Mutating a minibinder against a bacterial plasmid stabilization protein

The target was a bacterial plasmid stabilization protein.

Target sequence: MAKPVRLRQLAAADLDDASEYYRREAGEQTALDFVDAVERGIKRLRRNPQVGSLRFAYELAIPDLRAWPLERFPDVVFYVITDEEIDVWRVLHTRRDVPATIESPEA

Starting binder: MTSKELLGEILRNIDEAVLKAVKKFVELAKKAGLSKEEYEKIANKMFDAYFEAKLEVVEKFLDDDSFYKN

The predicted pose of the binder on its target:
């Protein structure tokens, strides 16, 4: 069976913030479309979590951090695969200094 | 070896290939005098291409129902 998906508290907050942003800036239908994109993205990554890009693992020197870009939206799901679960750390807009919002790069 | 294990091996090998290629590219790009902005932009394109390739591999395996039902 596929591993369960865990949303960290910050990731859940990210989703709420993004949904409200799209609702305010582009209307209710866009916010609903965003929720659908998140649900589809989570289903796909849960099924095949190794597909997620290692771009940010390389850029941020965070081993095993994977990135799954959402369809139709510039938001990206950041997660790590553990033995027991798929641990979603953040859901962030890629044009908003993603490295500064996950963790500081190397000090 | 199961079909699921084979898919996992393919995806792992794709990951190893992109990481190796990007690391070597960055090393050589620095020697050639490319700026961080320049070589990071190209490295990002490499990661994006490999992500799309992994998606395509998985979708091909899904289109072959015998792979997932066995």
């Amino acid at each position: 069976m596929a591993k369960p998906v865990r949303l960290r508290q910050l990731a859940a907050a990210d989703l709420d913030d993004a949904s409200e942003y799209y609702r305010r800036e582009a209307g209710e239908q866009t916010a609903l479309d965003f929720v659908d994109a998140v649900e589809r993205g989570i289903k796909r990554l849960r099924r095949n979590p190794q597909v997620g890009s290692l771009r940010f693992a390389y850029e941020l020197a965070i081993p095993d951090l994977r990135a799954w870009p959402l369809e139709r939206f510039p938001d990206v799901v950041f997660y790590v695969i553990t033995d027991e679960e798929i641990d979603v750390w953040r859901v962030l807009h890629t044009r908003r200094d993603v490295p500064a919002t996950i963790e500081s790069p190397e000090a | 070896m199961t079909s699921k294990e084979l898919l996992g091996e393919i995806l792992r090998n794709i990951d190893e290939a992109v990481l190796k290629a990007v690391k070597k590219f960055v090393e050589l790009a620095k020697k050639a005098g490319l700026s961080k902005e320049e070589y990071e932009k190209i490295a990002n394109k490499m990661f994006d291409a490999y992500f799309e390739a992994k998606l395509e591999v998985v979708e091909k395996f899904l289109d072959d129902d015998s792979f997932y039902k066995n």

However plausible they look, all the structures and binding effects here were computed, not measured.

The first round changed binder Phe47 to Tyr, in the second helix, where the ring lay against the target's Leu54, Arg55 and Tyr58. The prediction was a large loss in affinity. No reliable binding pose emerged, leaving it unclear why one added hydroxyl cost so much.

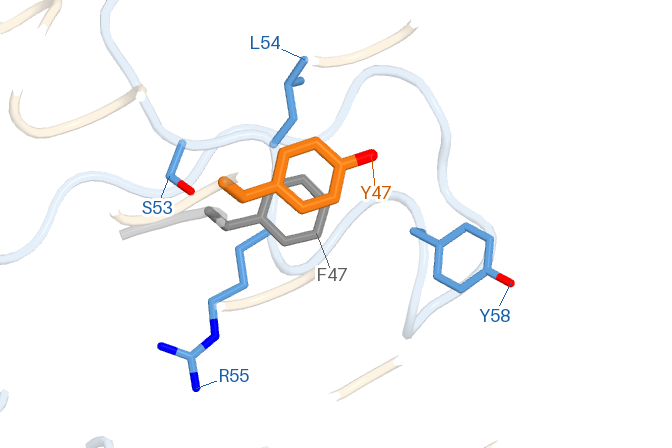
Phe47 to Tyr, with the old side chain in gray, the new one in orange, and target Leu54, Arg55 and Tyr58 in blue. In every panel, a dashed line is a polar contact in that particular model; the text counts only contacts that most of the models share.

Next came Tyr68 to Pro, in the binder's third helix, which only grazed target Asn48. Versus the parent, still the starting design, this was probably an equally good binder. Proline made no lasting contact, suggesting that the position contributed little. The mutation was not kept.

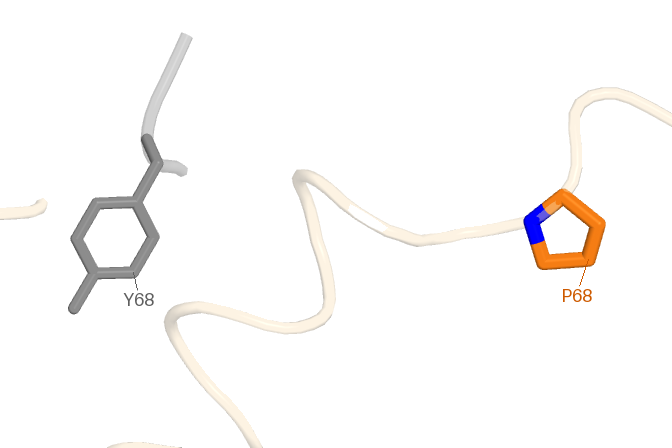
Tyr68 to Pro, with the old binder overlaid on the new pose and no target residue close enough to draw.

Binder Phe47 to Val replaced the ring resting on target Leu54, Arg55 and Tyr58. This variant was predicted to bind much more weakly. It could not be placed with confidence, perhaps because valine is too short to span those residues.

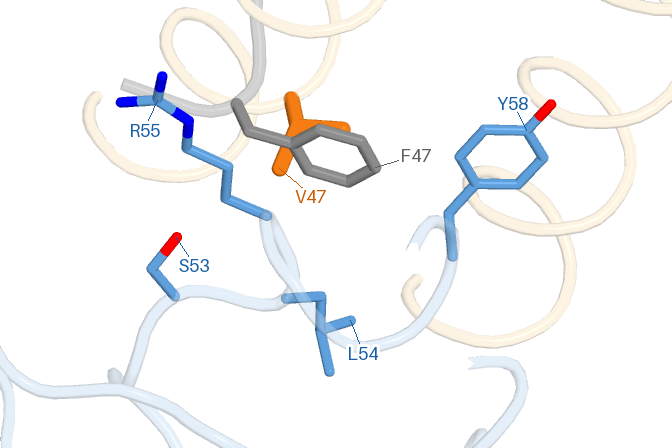
Phe47 to Val beside target Leu54, Arg55 and Tyr58.

Glu59 to His, in the binder's second helix, altered a residue that formed a salt bridge with target Arg44. Predicted binding was impaired. The pose became uncertain, so any reason is tentative, but a mostly neutral ring may be a poor partner for arginine.

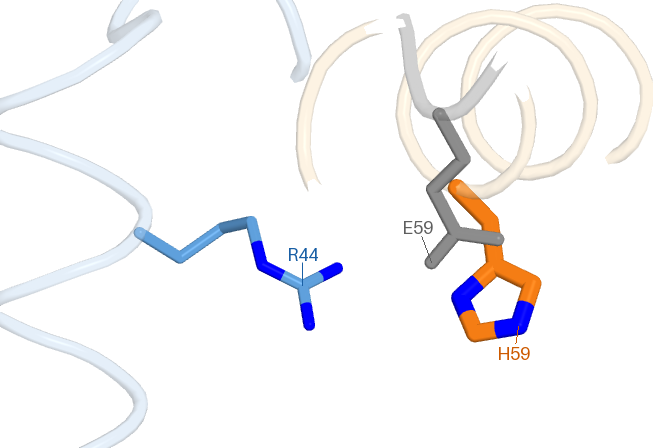
Glu59 to His near target Arg44.

The following round paired Leu7 to Val with Leu19 to Ala in the binder's first helix. These leucines brushed target Asn48 and leaned on target Leu54, respectively. Affinity was expected to decrease. Neither smaller residue held a contact, the binder shifted, and it lost interactions with target Val51, Arg55 and Tyr58. Reduced bulk may have unsettled the fit, though neither mutation could be blamed individually.

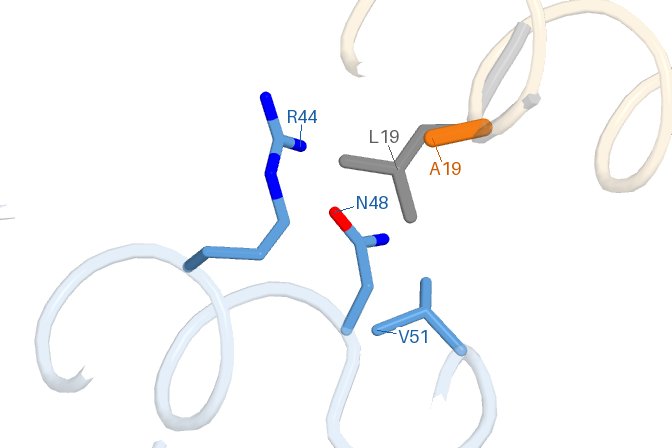
Leu19 to Ala, with the old binder overlaid on the new pose and target Arg44, Asn48 and Val51 drawn.

Leu11 to Asn changed a first-helix binder residue that sat against target Gln50. The model indicated a regression from the parent. Asparagine still reached Gln50, but the pose moved and binder Lys54 lost its hydrogen bond to the backbone of target Gly52. A nonpolar side chain here may help seat the binder.

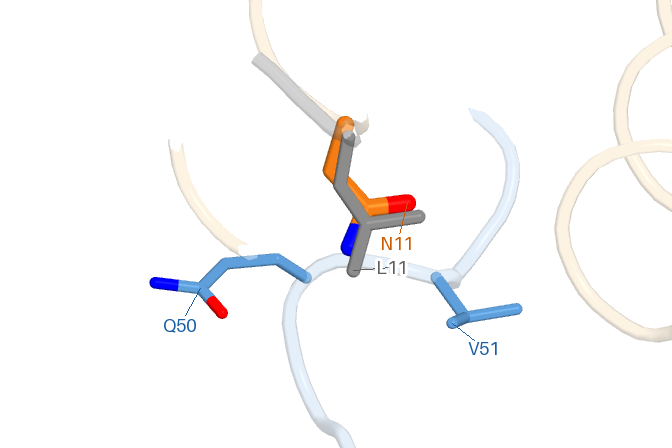
Leu11 to Asn beside target Gln50 and Val51.

Asn44 to Tyr was then combined with Phe47 to Tyr. Binder Asn44 had touched and hydrogen-bonded to target Arg55, while Phe47 covered target Leu54, Arg55 and Tyr58. The pair brought a predicted gain in affinity and became the parent.

Tyr47 kept the old ring's contacts, and Tyr44 stretched across target Arg55, Tyr58 and Glu59. Binder Glu40 and Ala43 also met target Tyr58, and binder Asp15 hydrogen-bonded to target Gln50, although contacts from binder Leu55 and Leu62 dropped away. Since Tyr47 alone had fared badly, the broad new ring at 44 was the likelier source of the gain.

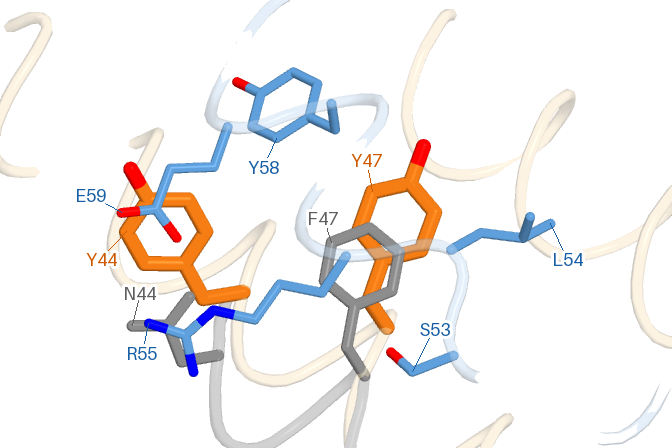
Asn44 to Tyr and Phe47 to Tyr with target Leu54, Arg55, Tyr58 and Glu59.

Binder Leu19 to Gln revisited a contact with target Leu54. The variant probably bound as well as the parent, which stayed in place. Glutamine kept the contact, suggesting that reach mattered more here than a fully nonpolar side chain.

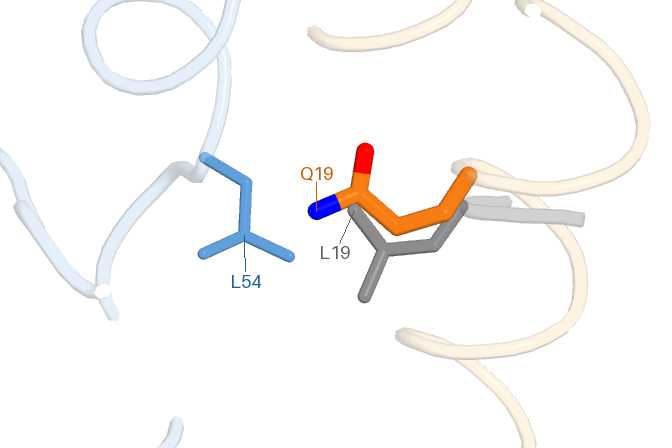
Leu19 to Gln beside target Leu54.

Glu59 to Asn changed a binder residue that, in this parent, no longer held on to the target. It was predicted to bind more strongly and was carried forward. Asn59 hydrogen-bonded to target Arg44, while binder Val58 left target Asn48. A compact amide may suit this spot better than glutamate or histidine, though histidine was tested in an earlier parent.

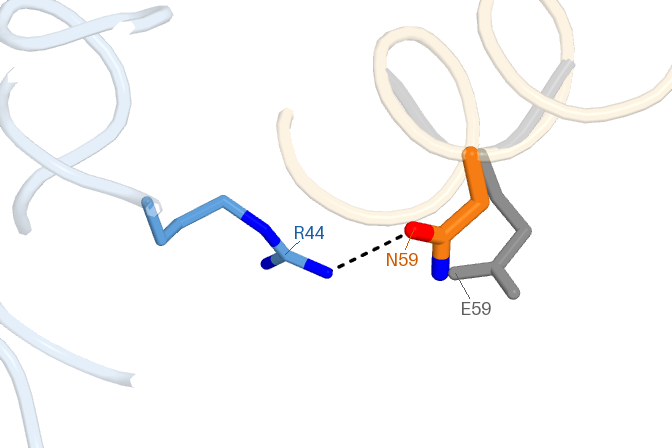
Glu59 to Asn near target Arg44.

Leu62 to Pro fell in the loop after the binder's second helix, where the leucine was now touching target Arg47. Modelled binding improved, making this the new parent. Proline had no persistent target contact, so the contacts did not explain the gain. Its rigid backbone may have steadied the loop.

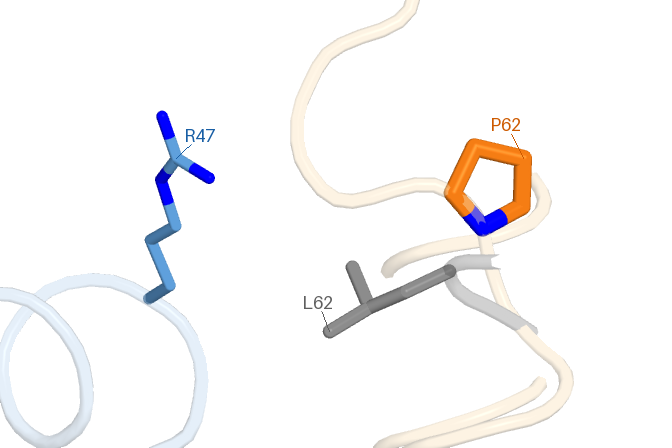
Leu62 to Pro near target Arg47.

Binder Leu7 to Ile swapped a residue that only skimmed target Asn48. Affinity was expected to stay put, and the parent was retained. Isoleucine made the same glancing contact, as might suit a similar side chain at the interface's edge. The bond from binder Asn59 to target Arg44, which seemed to come and go, reappeared.

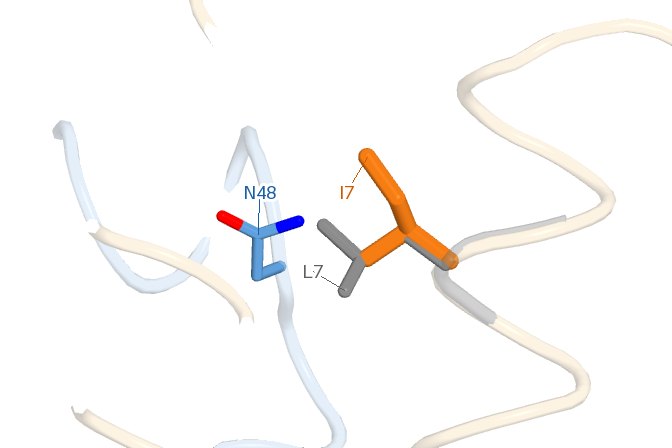
Leu7 to Ile near target Asn48.

Binder Tyr47 to Phe restored the original ring against target Leu54, Arg55 and Tyr58. The prediction showed essentially no change from the parent, so Tyr47 stayed. Phenylalanine touched the same residues. The hydroxyl thus seemed dispensable, pointing again to binder Tyr44 as the source of the earlier gain.

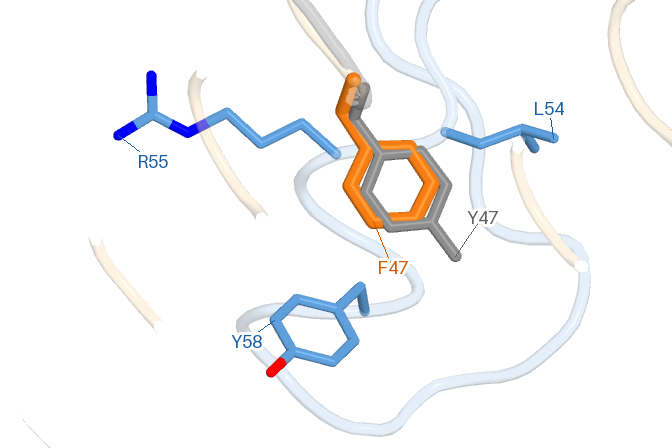
Tyr47 to Phe beside target Leu54, Arg55 and Tyr58.

Lys4 to Asp came together with Phe51 to Gly. Binder Lys4, in the first helix, grazed target Ala2 and Arg47, while Phe51, in the second, nestled among target Val51, Gly52, Ser53, Trp68 and Pro69. The result was a large predicted loss in affinity. Asp4 formed a salt bridge with target Arg47 and binder Leu7 settled against target Asn48, but Gly51 held nothing and binder Lys54 lost its packing against target Val51. The missing ring was the main suspect, though this pair could not establish that.

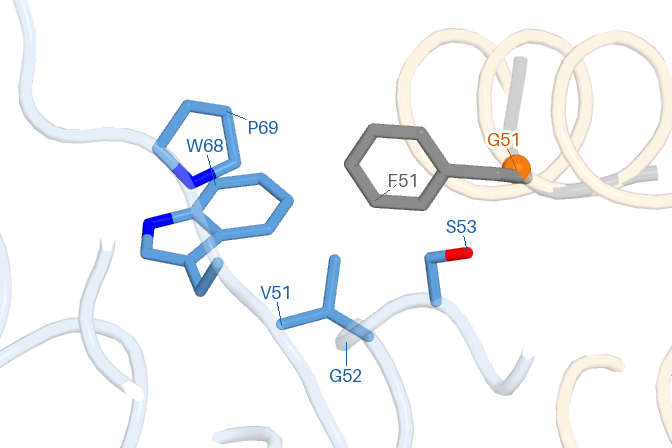
Phe51 to Gly with target Val51, Gly52, Ser53, Trp68 and Pro69.

Binder Tyr44 to Gln replaced the ring spanning target Arg55, Tyr58 and Glu59. This was probably a far weaker binder than the parent. Glutamine still met Arg55 and added a hydrogen bond to Glu59, but missed Tyr58. Like the original asparagine, it apparently could not replace broad aromatic packing with a hydrogen bond.

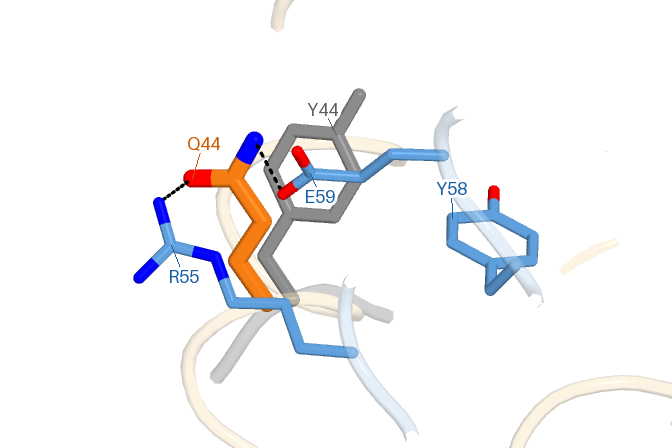
Tyr44 to Gln beside target Arg55, Tyr58 and Glu59.

Another round joined Phe51 to His with Asp63 to Ser. Binder Phe51 occupied the patch around target Trp68, and Asp63, in the binder's loop, formed a salt bridge with target Arg47. The variant was predicted to bind far more weakly. Histidine touched target Ser53 and Trp68 and hydrogen-bonded to the backbone of target Val51, but lost Gly52 and Pro69. Ser63 made no stable contact, and binder Val58 left target Val51. The smaller, more polar ring, the lost charge pair, or both could have been responsible.

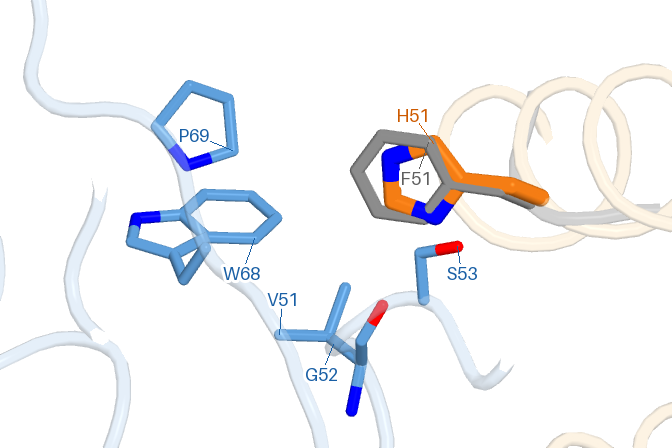
Phe51 to His with target Val51, Gly52, Ser53, Trp68 and Pro69.

Binder Phe51 to Gly was then tried alone, at the ring covering target Val51, Gly52, Ser53, Trp68 and Pro69. Predicted binding was severely impaired. Glycine kept none of those contacts and may also have loosened the helix. This mutation was therefore enough for a large loss without Lys4 to Asp.

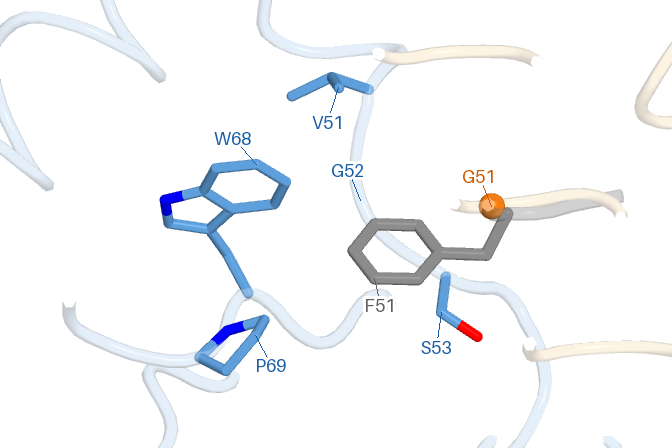
Phe51 to Gly on its own, with target Val51, Gly52, Ser53, Trp68 and Pro69.

Arg12 to Pro changed a residue in the binder's first helix that lightly touched target Gln50. Affinity was expected to fall. Proline sat more firmly against Gln50 and binder Tyr50 reached target Leu54, but binder Val22 lost target Tyr58. Proline lacks the backbone hydrogen that a helix relies on, so it may have distorted this one.

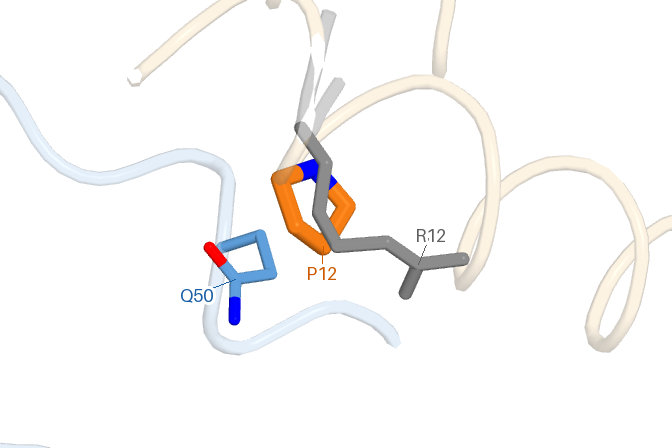
Arg12 to Pro beside target Gln50.

Binder Tyr47 to Trp enlarged the ring facing target Leu54, Arg55 and Tyr58. The model indicated a large regression from the parent. Tryptophan kept those partners, but binder Glu40, Ala43 and Tyr44 all lost touch with target Tyr58. The double ring probably crowded its neighbors out of position.

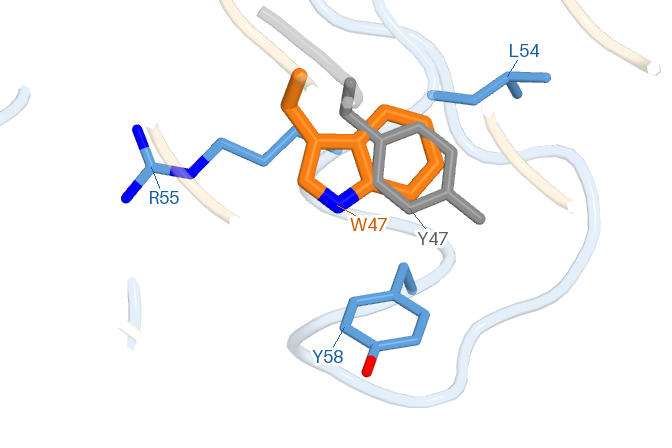
Tyr47 to Trp beside target Leu54, Arg55 and Tyr58.

Binder Leu11 to Glu returned to the residue resting against target Gln50. It gave a large predicted loss in affinity. Glutamate only brushed target Gln50 and Val51, while binder Val22 lost target Tyr58 and binder Phe51 lost target Trp68. Target Arg47 gained a salt bridge with binder Asp65, but also a like-charged neighbor in binder Lys4. As with asparagine, a polar group at 11 seemed to disturb the wider fit.

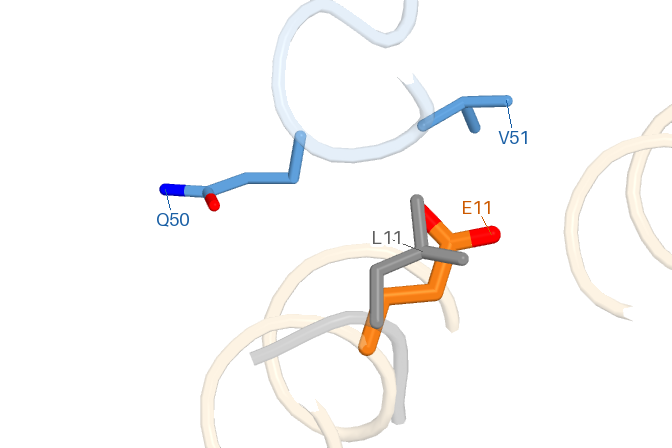
Leu11 to Glu near target Gln50 and Val51.

The best design overall carried Asn44 to Tyr, Phe47 to Tyr, Glu59 to Asn and Leu62 to Pro. It had a confidently modelled interface and was predicted to bind far better than the start.

Final binder: MTSKELLGEILRNIDEAVLKAVKKFVELAKKAGLSKEEYEKIAYKMYDAYFEAKLEVVNKFPDDDSFYKN

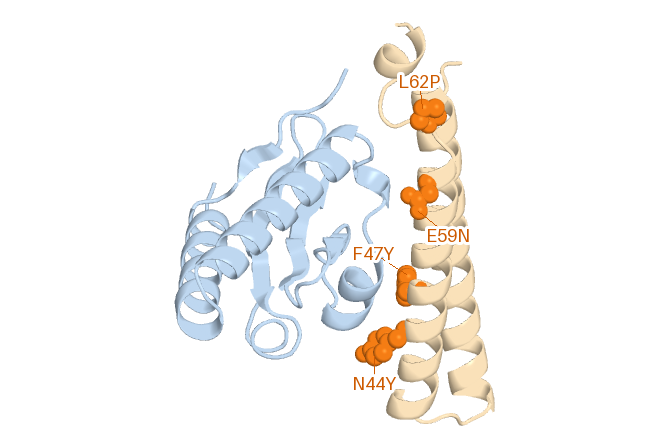
The final complex, with the target in pale blue, the binder in pale orange and the mutated side chains as orange spheres.

For this target, the predictions favored three aromatic residues along the binder's second helix: Tyr44 across target Arg55, Tyr58 and Glu59; Phe or Tyr at 47 against target Leu54, Arg55 and Tyr58; and Phe51 beside target Trp68 and Pro69. Tyr47 was tolerated only alongside Tyr44. They also favored leucine at binder position 11, leucine or glutamine at 19, asparagine at 59 and proline at 62, although those last two had no steady contacts in the final model.

That model also held salt bridges from binder Asp15, Asp48 and Asp63 to target Arg66, Arg55 and Arg47, respectively, and hydrogen bonds from binder Lys54 to the target backbone, none tested in isolation. The predictions argued against valine or tryptophan at binder position 47, glycine at 51, polar residues at 11, proline at 12, histidine at 59, and trading the ring at 44 for a hydrogen bond.